Interviewer: The target is a thioesterase from Pseudomonas, with this sequence: MSNLLEFRFFVEPSWMDNYGHMTATRYVTVFDDCSIKLLKFYGLGKDYQQKSNCGFFTVDLRTQFLRELKEGEPLVVTARIVEVGHKKVITYYEMIRQSDNTLAATHAQITVHVDLQTRRSIPMPETARVTLEEALQEHSESPLPGDIFSSMLSEKS

The starting minibinder is: MSRNLPLSVVLKLKTPKDYPEAVEEFLDDLEERGLGDFKSLTVKVKWDRNDGGDPSWYLDIEVELR

Predicted starting complex, target first:
């Protein structure tokens, strides 16, 4: 039914703050890990980096913390492509507590394709862009919250 | 009009890959100081190639508290 990527986690004991809730840094770390997994799923992970000497760098992100999470809670993070440009990709993630399907956090991210030798942004190869555009089309069949990205979407190139 | 002033910092990075650790340190410091009831986090990594010999990546971190 879902055409989005899904990544599953359990809230680990080591992720807790002094109040017994998942620390903000762990929300961010989980989302960052999901962004890496998304690129790997589309063939743009470490193997791509080694073959092309290019990679994707985060240049903008926004995380919203909506609910506290406790140790042992099962999580799913949905991940989707929202926009594909010549040099950049905008992705969106939702962290859902599976016990009651509560939205615990949201995350939006802009990554830029970079030549690792020169450290300059460059257009991605057409094959990579087509792959991501096909994924974007597939993901667009699921509804996207309308107001979360307004400032980020206005910054697209 | 807003009465909520976000907590923010601008940091210099040697590489954009360092941004997660820098964000972690900033957020951990805020939590240790009792300022950890976060509503949202915004991070921008600015890439600027300076011909004048001080090229750097700048990390703008902004946290909104509840």

Designer: All the structures and binding effects we discuss are inferred by computation, not measured.

Interviewer: The first round makes D28→S in the binder's first helix. What happens?

Designer: The edit is predicted to be advantageous, so this design becomes the incumbent, the one that further edits build on. Aspartate and serine both only graze the target's T25, so the contacts don't explain the gain.

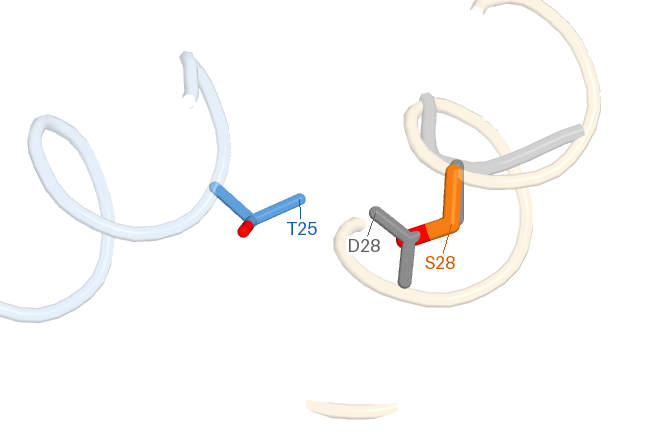
The binder's D28→S edit is shown with the old side chain in gray, the new one in orange and target residue T25 in blue. Here and below, any dashes link polar atoms that lie close in one sampled model; the text counts only contacts that most of the models share.

Interviewer: What about T42→H, on the binder's second strand?

Designer: That is also predicted to be advantageous, and H42 is carried forward. Threonine only brushes the target's D60, L61 and R62. Histidine hydrogen-bonds to D60 and R62 and rests against the arginine. Its longer reach, and a ring that can both donate and accept hydrogen bonds, probably suit these oppositely charged neighbours.

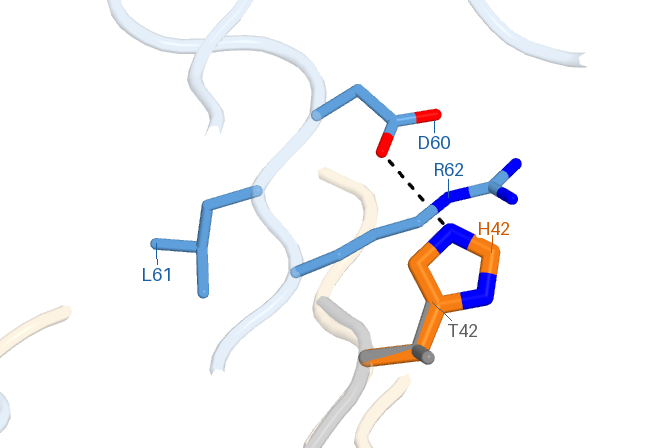
T42→H is shown with target residues D60, L61 and R62.

Interviewer: How does V43→F, next along that strand, fare?

Designer: It is predicted to be severely damaging, and the incumbent keeps valine. Either residue forms a backbone hydrogen bond with the target's L61 and lies against it. Phenylalanine also reaches target T58, while binder S40 gains contact with target Q64 and binder W47 loses target V114. These shifts don't readily explain so large a drop, though the ring may be too bulky here.

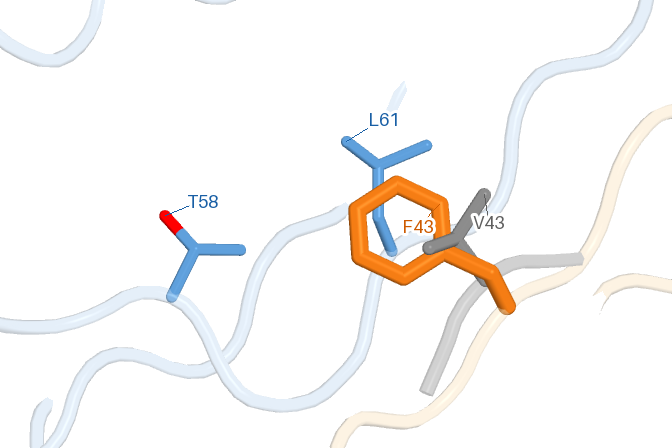
V43→F is shown with target residues T58 and L61.

Interviewer: Back at binder position 42, what does H42→D do?

Designer: The prediction is that it is damaging, so histidine stays. Aspartate forms a salt bridge with the target's R62, and binder K44 gains one with target D60, but histidine's hydrogen bonds are gone, as is binder W47's contact with target V114. I infer that engaging D60 and R62 together matters more than matching the arginine's charge.

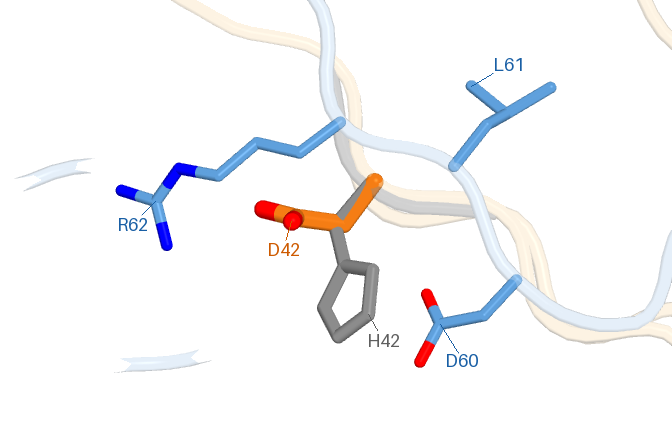
H42→D appears beside target residues D60, L61 and R62.

Interviewer: And reversing a charge in the binder's first helix, with E24→R?

Designer: It is predicted to be tolerated, with no real change, so the incumbent stands. Both side chains lean on the target's T25, which suggests that charge matters little there. Binder Y19 gains a hydrogen bond to target T58, binder E31 gains one to the backbone of target A24, and binder W47 loses target V114, all to no net effect.

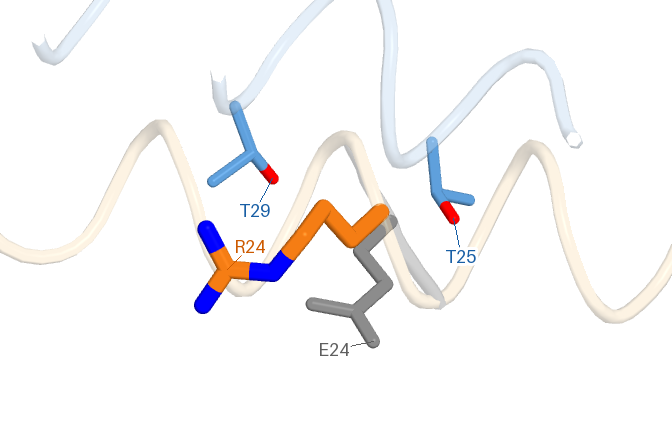
E24→R is shown with target residues T25 and T29.

Interviewer: Y19→F removes a hydroxyl from the same helix. What follows?

Designer: A damaging effect is predicted, and tyrosine is retained. Phenylalanine still sits against the target's T58 and L61, but it cannot make tyrosine's hydrogen bond to target D32, which is the likely cost. Binder W47 also loses target V114, but that happens in the tolerated E24→R round too.

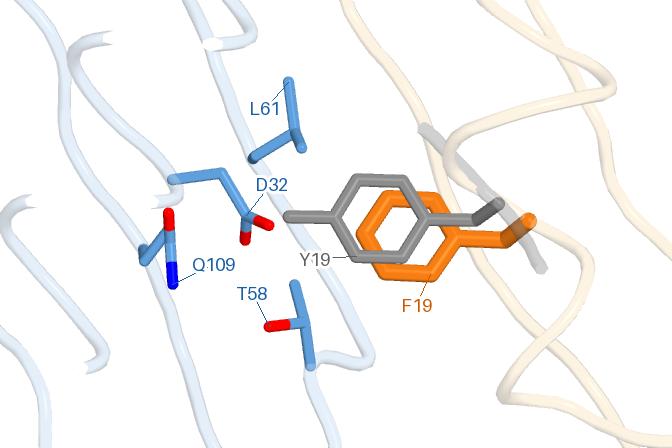
Y19→F appears among target residues D32, T58, L61 and Q109.

Interviewer: What comes of V45→T, on the binder's second strand?

Designer: Threonine is predicted to be tolerated, but it brings no gain and isn't adopted. It keeps valine's backbone hydrogen bond and packing with the target's V59, while contact with target T58 lapses, along with binder W47's contact with target V114. Its branched shape resembles valine's, which may be enough.

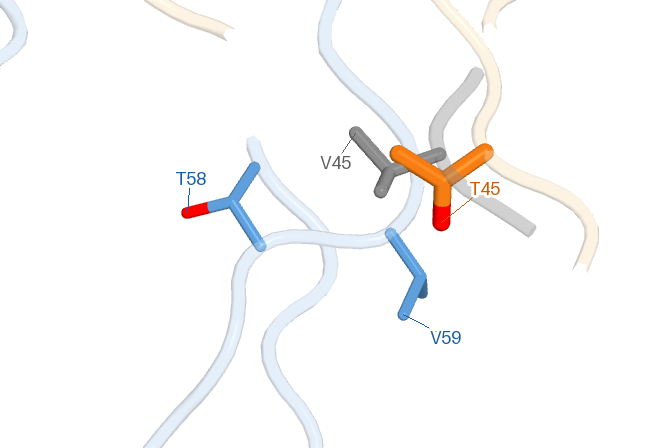
V45→T is shown with target residues T58 and V59.

Interviewer: And its neighbour, K44→D?

Designer: That edit is predicted to be highly damaging, so lysine remains. In the incumbent, lysine makes only glancing contact with the target's V59 and D60. Aspartate puts a negative charge close to D60, and repulsion is the probable penalty. A position with little direct contact can still be sensitive to charge.

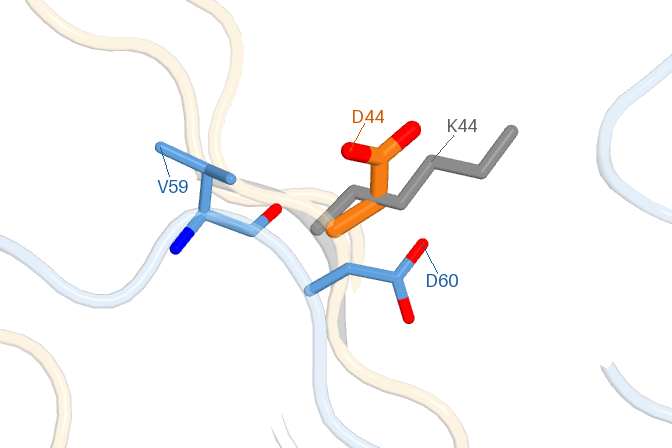
K44→D appears beside target residues V59 and D60.

Interviewer: The next round makes E31→R in the binder's first helix. How does it compare?

Designer: It comes out level with the incumbent, predicted to be tolerated but not carried forward. Glutamate skims the target's T23 and A24, and arginine skims only T23. Neither engages the target much, which may be why either charge serves.

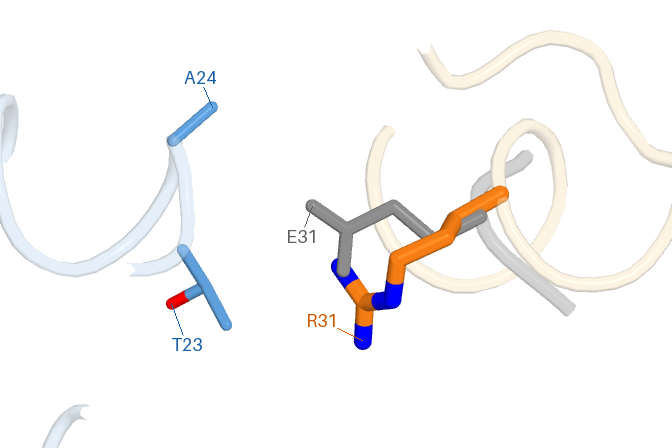
E31→R is shown with target residues T23 and A24.

Interviewer: What about R49→K, in a binder loop?

Designer: Lysine is predicted to be tolerated, leaving the incumbent as it is. Arginine hydrogen-bonds to the backbone of the target's T118 and R119 and lies against R120. Lysine has no lasting target contact, and binder W47 loses target V114. Perhaps arginine's bonds are offset by its closeness to the positive R120, so giving them up costs little.

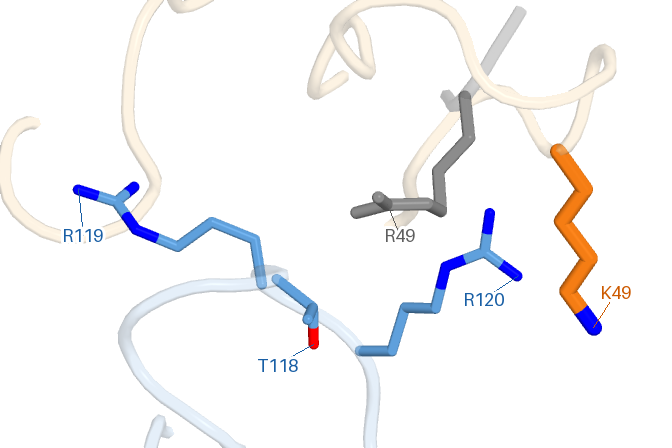
R49→K appears with target residues T118, R119 and R120.

Interviewer: In another binder loop, what does F38→L do?

Designer: It makes no appreciable difference and is predicted to be tolerated, so phenylalanine stays. Both side chains nestle against the target's A24 and F65, although binder P55 loses contact with target R119. This patch seems to accept a hydrophobic side chain at position 38 with or without a ring.

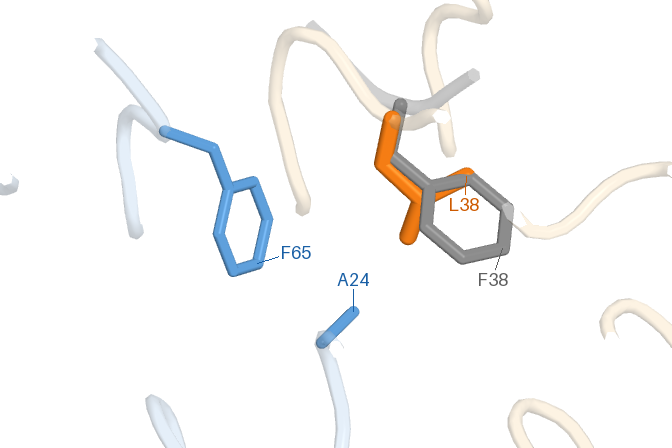
F38→L is shown with target residues A24 and F65.

Interviewer: How about W47→E, on the binder's second strand?

Designer: The swap is predicted to be tolerated, without displacing the incumbent. Tryptophan touches the target's V114 and hydrogen-bonds to the backbone of R119, whereas glutamate hardly reaches R119. Tryptophan's contacts therefore look dispensable, which fits the loss of V114 in other tolerated rounds.

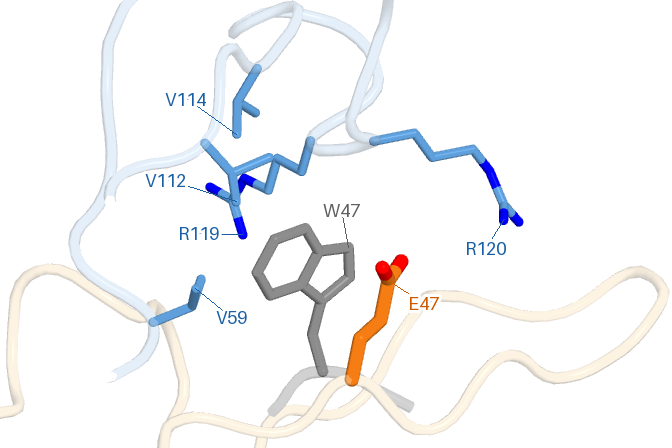
W47→E appears among target residues V59, V112, V114, R119 and R120.

Interviewer: What happens with L41→A, on the same strand?

Designer: Alanine is predicted to be damaging, and leucine is kept. Leucine fits among the target's V28, L61, T63 and F65. Alanine preserves the backbone hydrogen bond with T63 but packs only against F65. The lost hydrophobic packing probably explains the decline, despite a new contact between binder S40 and target Q64.

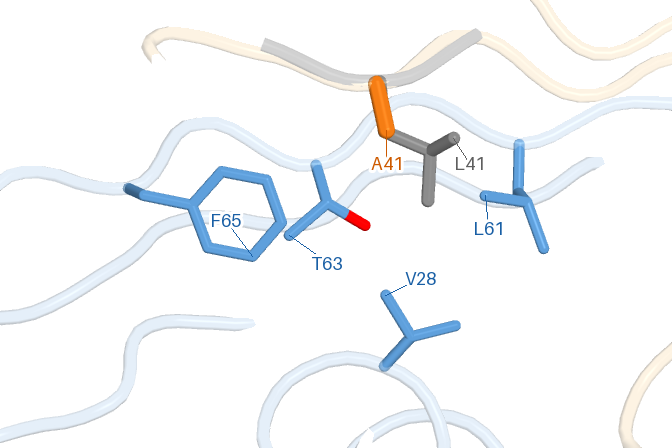
L41→A is shown with target residues V28, L61, T63 and F65.

Interviewer: And K39→W, near the start of that strand?

Designer: It is predicted to be damaging, so the incumbent holds. Lysine and tryptophan make the same backbone hydrogen bond with the target's F65, and the contacts offer no reason for the difference.

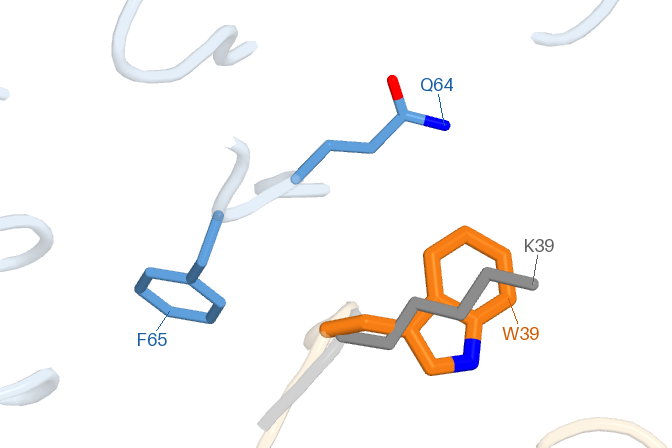
K39→W appears beside target residues Q64 and F65.

Interviewer: Returning to the binder's loop position 49, what does R49→Q give?

Designer: A result much like the incumbent's: it is predicted to be tolerated, and arginine stays. Glutamine keeps the hydrogen bond to the backbone of target R119 but gives up T118 and R120, and binder W47 again loses target V114. Taken with the lysine result, this suggests the position adds little overall.

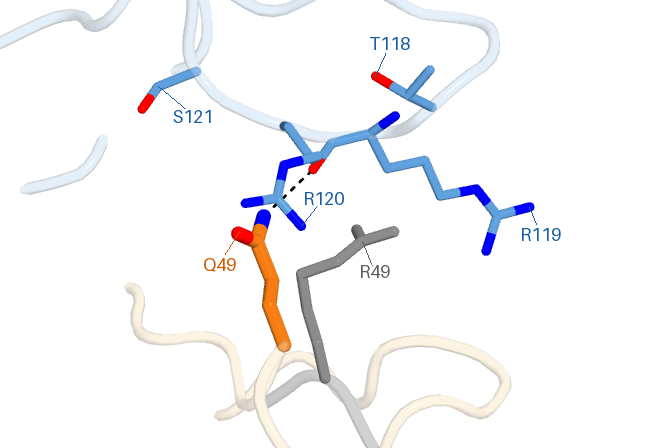
R49→Q is shown with target residues T118, R119, R120 and S121.

Interviewer: What about L27→F, in the binder's first helix?

Designer: Phenylalanine is predicted to be advantageous and joins the incumbent. It retains leucine's contacts with the target's A24 and T25 and extends to F65. The larger ring plausibly covers this hydrophobic patch better, outweighing the contacts lost between binder Y19 and target T58 and between binder W47 and target V114.

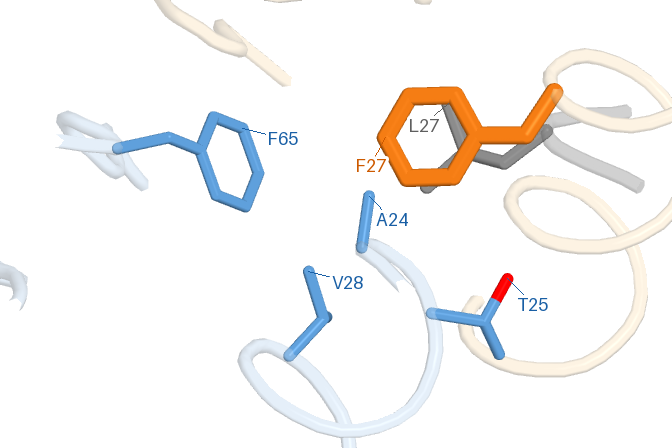
L27→F appears among target residues A24, T25, V28 and F65.

Interviewer: How does L41→H, on the binder's second strand, turn out?

Designer: It is predicted to be severely damaging, and leucine remains. Leucine lies against the target's V28, L61 and F65 and pairs its backbone with T63. With histidine, the binder can't be placed reliably, so I can't describe new contacts. A polar ring is presumably a poor match for that largely hydrophobic site.

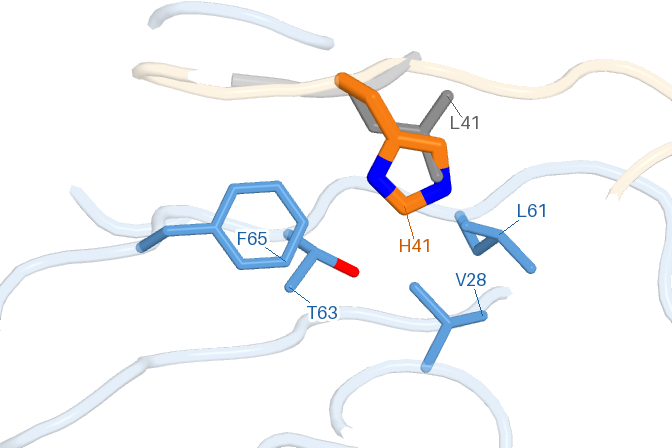
L41→H is shown with target residues V28, L61, T63 and F65.

Interviewer: This round combines S40→E, V45→I and W47→Y on that strand. What is the outcome?

Designer: Together they are predicted to be advantageous, and all three enter the incumbent. Serine only brushes the target's T63, Q64 and F65, whereas glutamate lies along R62 and Q64 and forms a salt bridge with R62. Isoleucine keeps valine's backbone bond and packing with target V59. Tyrosine settles against target R119, which tryptophan scarcely touches in the preceding incumbent. Binder Y19 also regains target T58, and binder P20 meets target D32. The salt bridge may help, but no single edit can be credited.

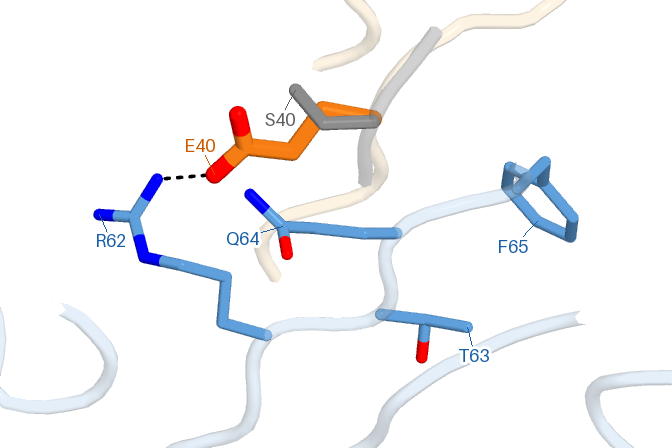
S40→E appears with target residues R62, T63, Q64 and F65.

Interviewer: Which design is best overall?

Designer: The one carrying D28→S, T42→H, L27→F, S40→E, V45→I and W47→Y. It is predicted to be far better than the start, and its interface is modelled with confidence. Its sequence is: MSRNLPLSVVLKLKTPKDYPEAVEEFFSDLEERGLGDFKELHVKIKYDRNDGGDPSWYLDIEVELR

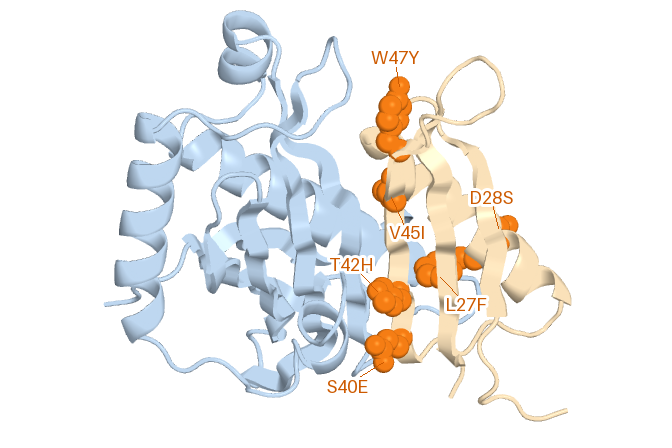
The whole final complex is shown with the target in pale blue, the binder in pale orange and the side chains that differ from the start as orange spheres.

Interviewer: So what does this target want from a binder?

Designer: The predictions favor a binder strand whose positions 39, 41, 43 and 45 pair backbone to backbone with the target's F65, T63, L61 and V59. Leucine at 41 suits the hydrophobic site around target V28, L61 and F65, and compact, branched side chains suit 43 and 45. From the binder's helix, they favor phenylalanine at 27, reaching target F65, and tyrosine at 19, hydrogen-bonding to target D32. Either leucine or phenylalanine serves at binder position 38.

Facing the target's D60 and R62, they favor histidine at 42, which engages both. Glutamate at 40 complements R62, though its support comes only from a combined round. Serine is preferred to aspartate at binder position 28 for unclear reasons, while 24, 31, 47 and 49 accept the replacements tried.

On the binder, the predictions argue against shrinking 41 or making it polar, putting a bulky ring at 39 or 43, removing the hydroxyl at 19, and placing a negative charge at 44, beside the target's D60.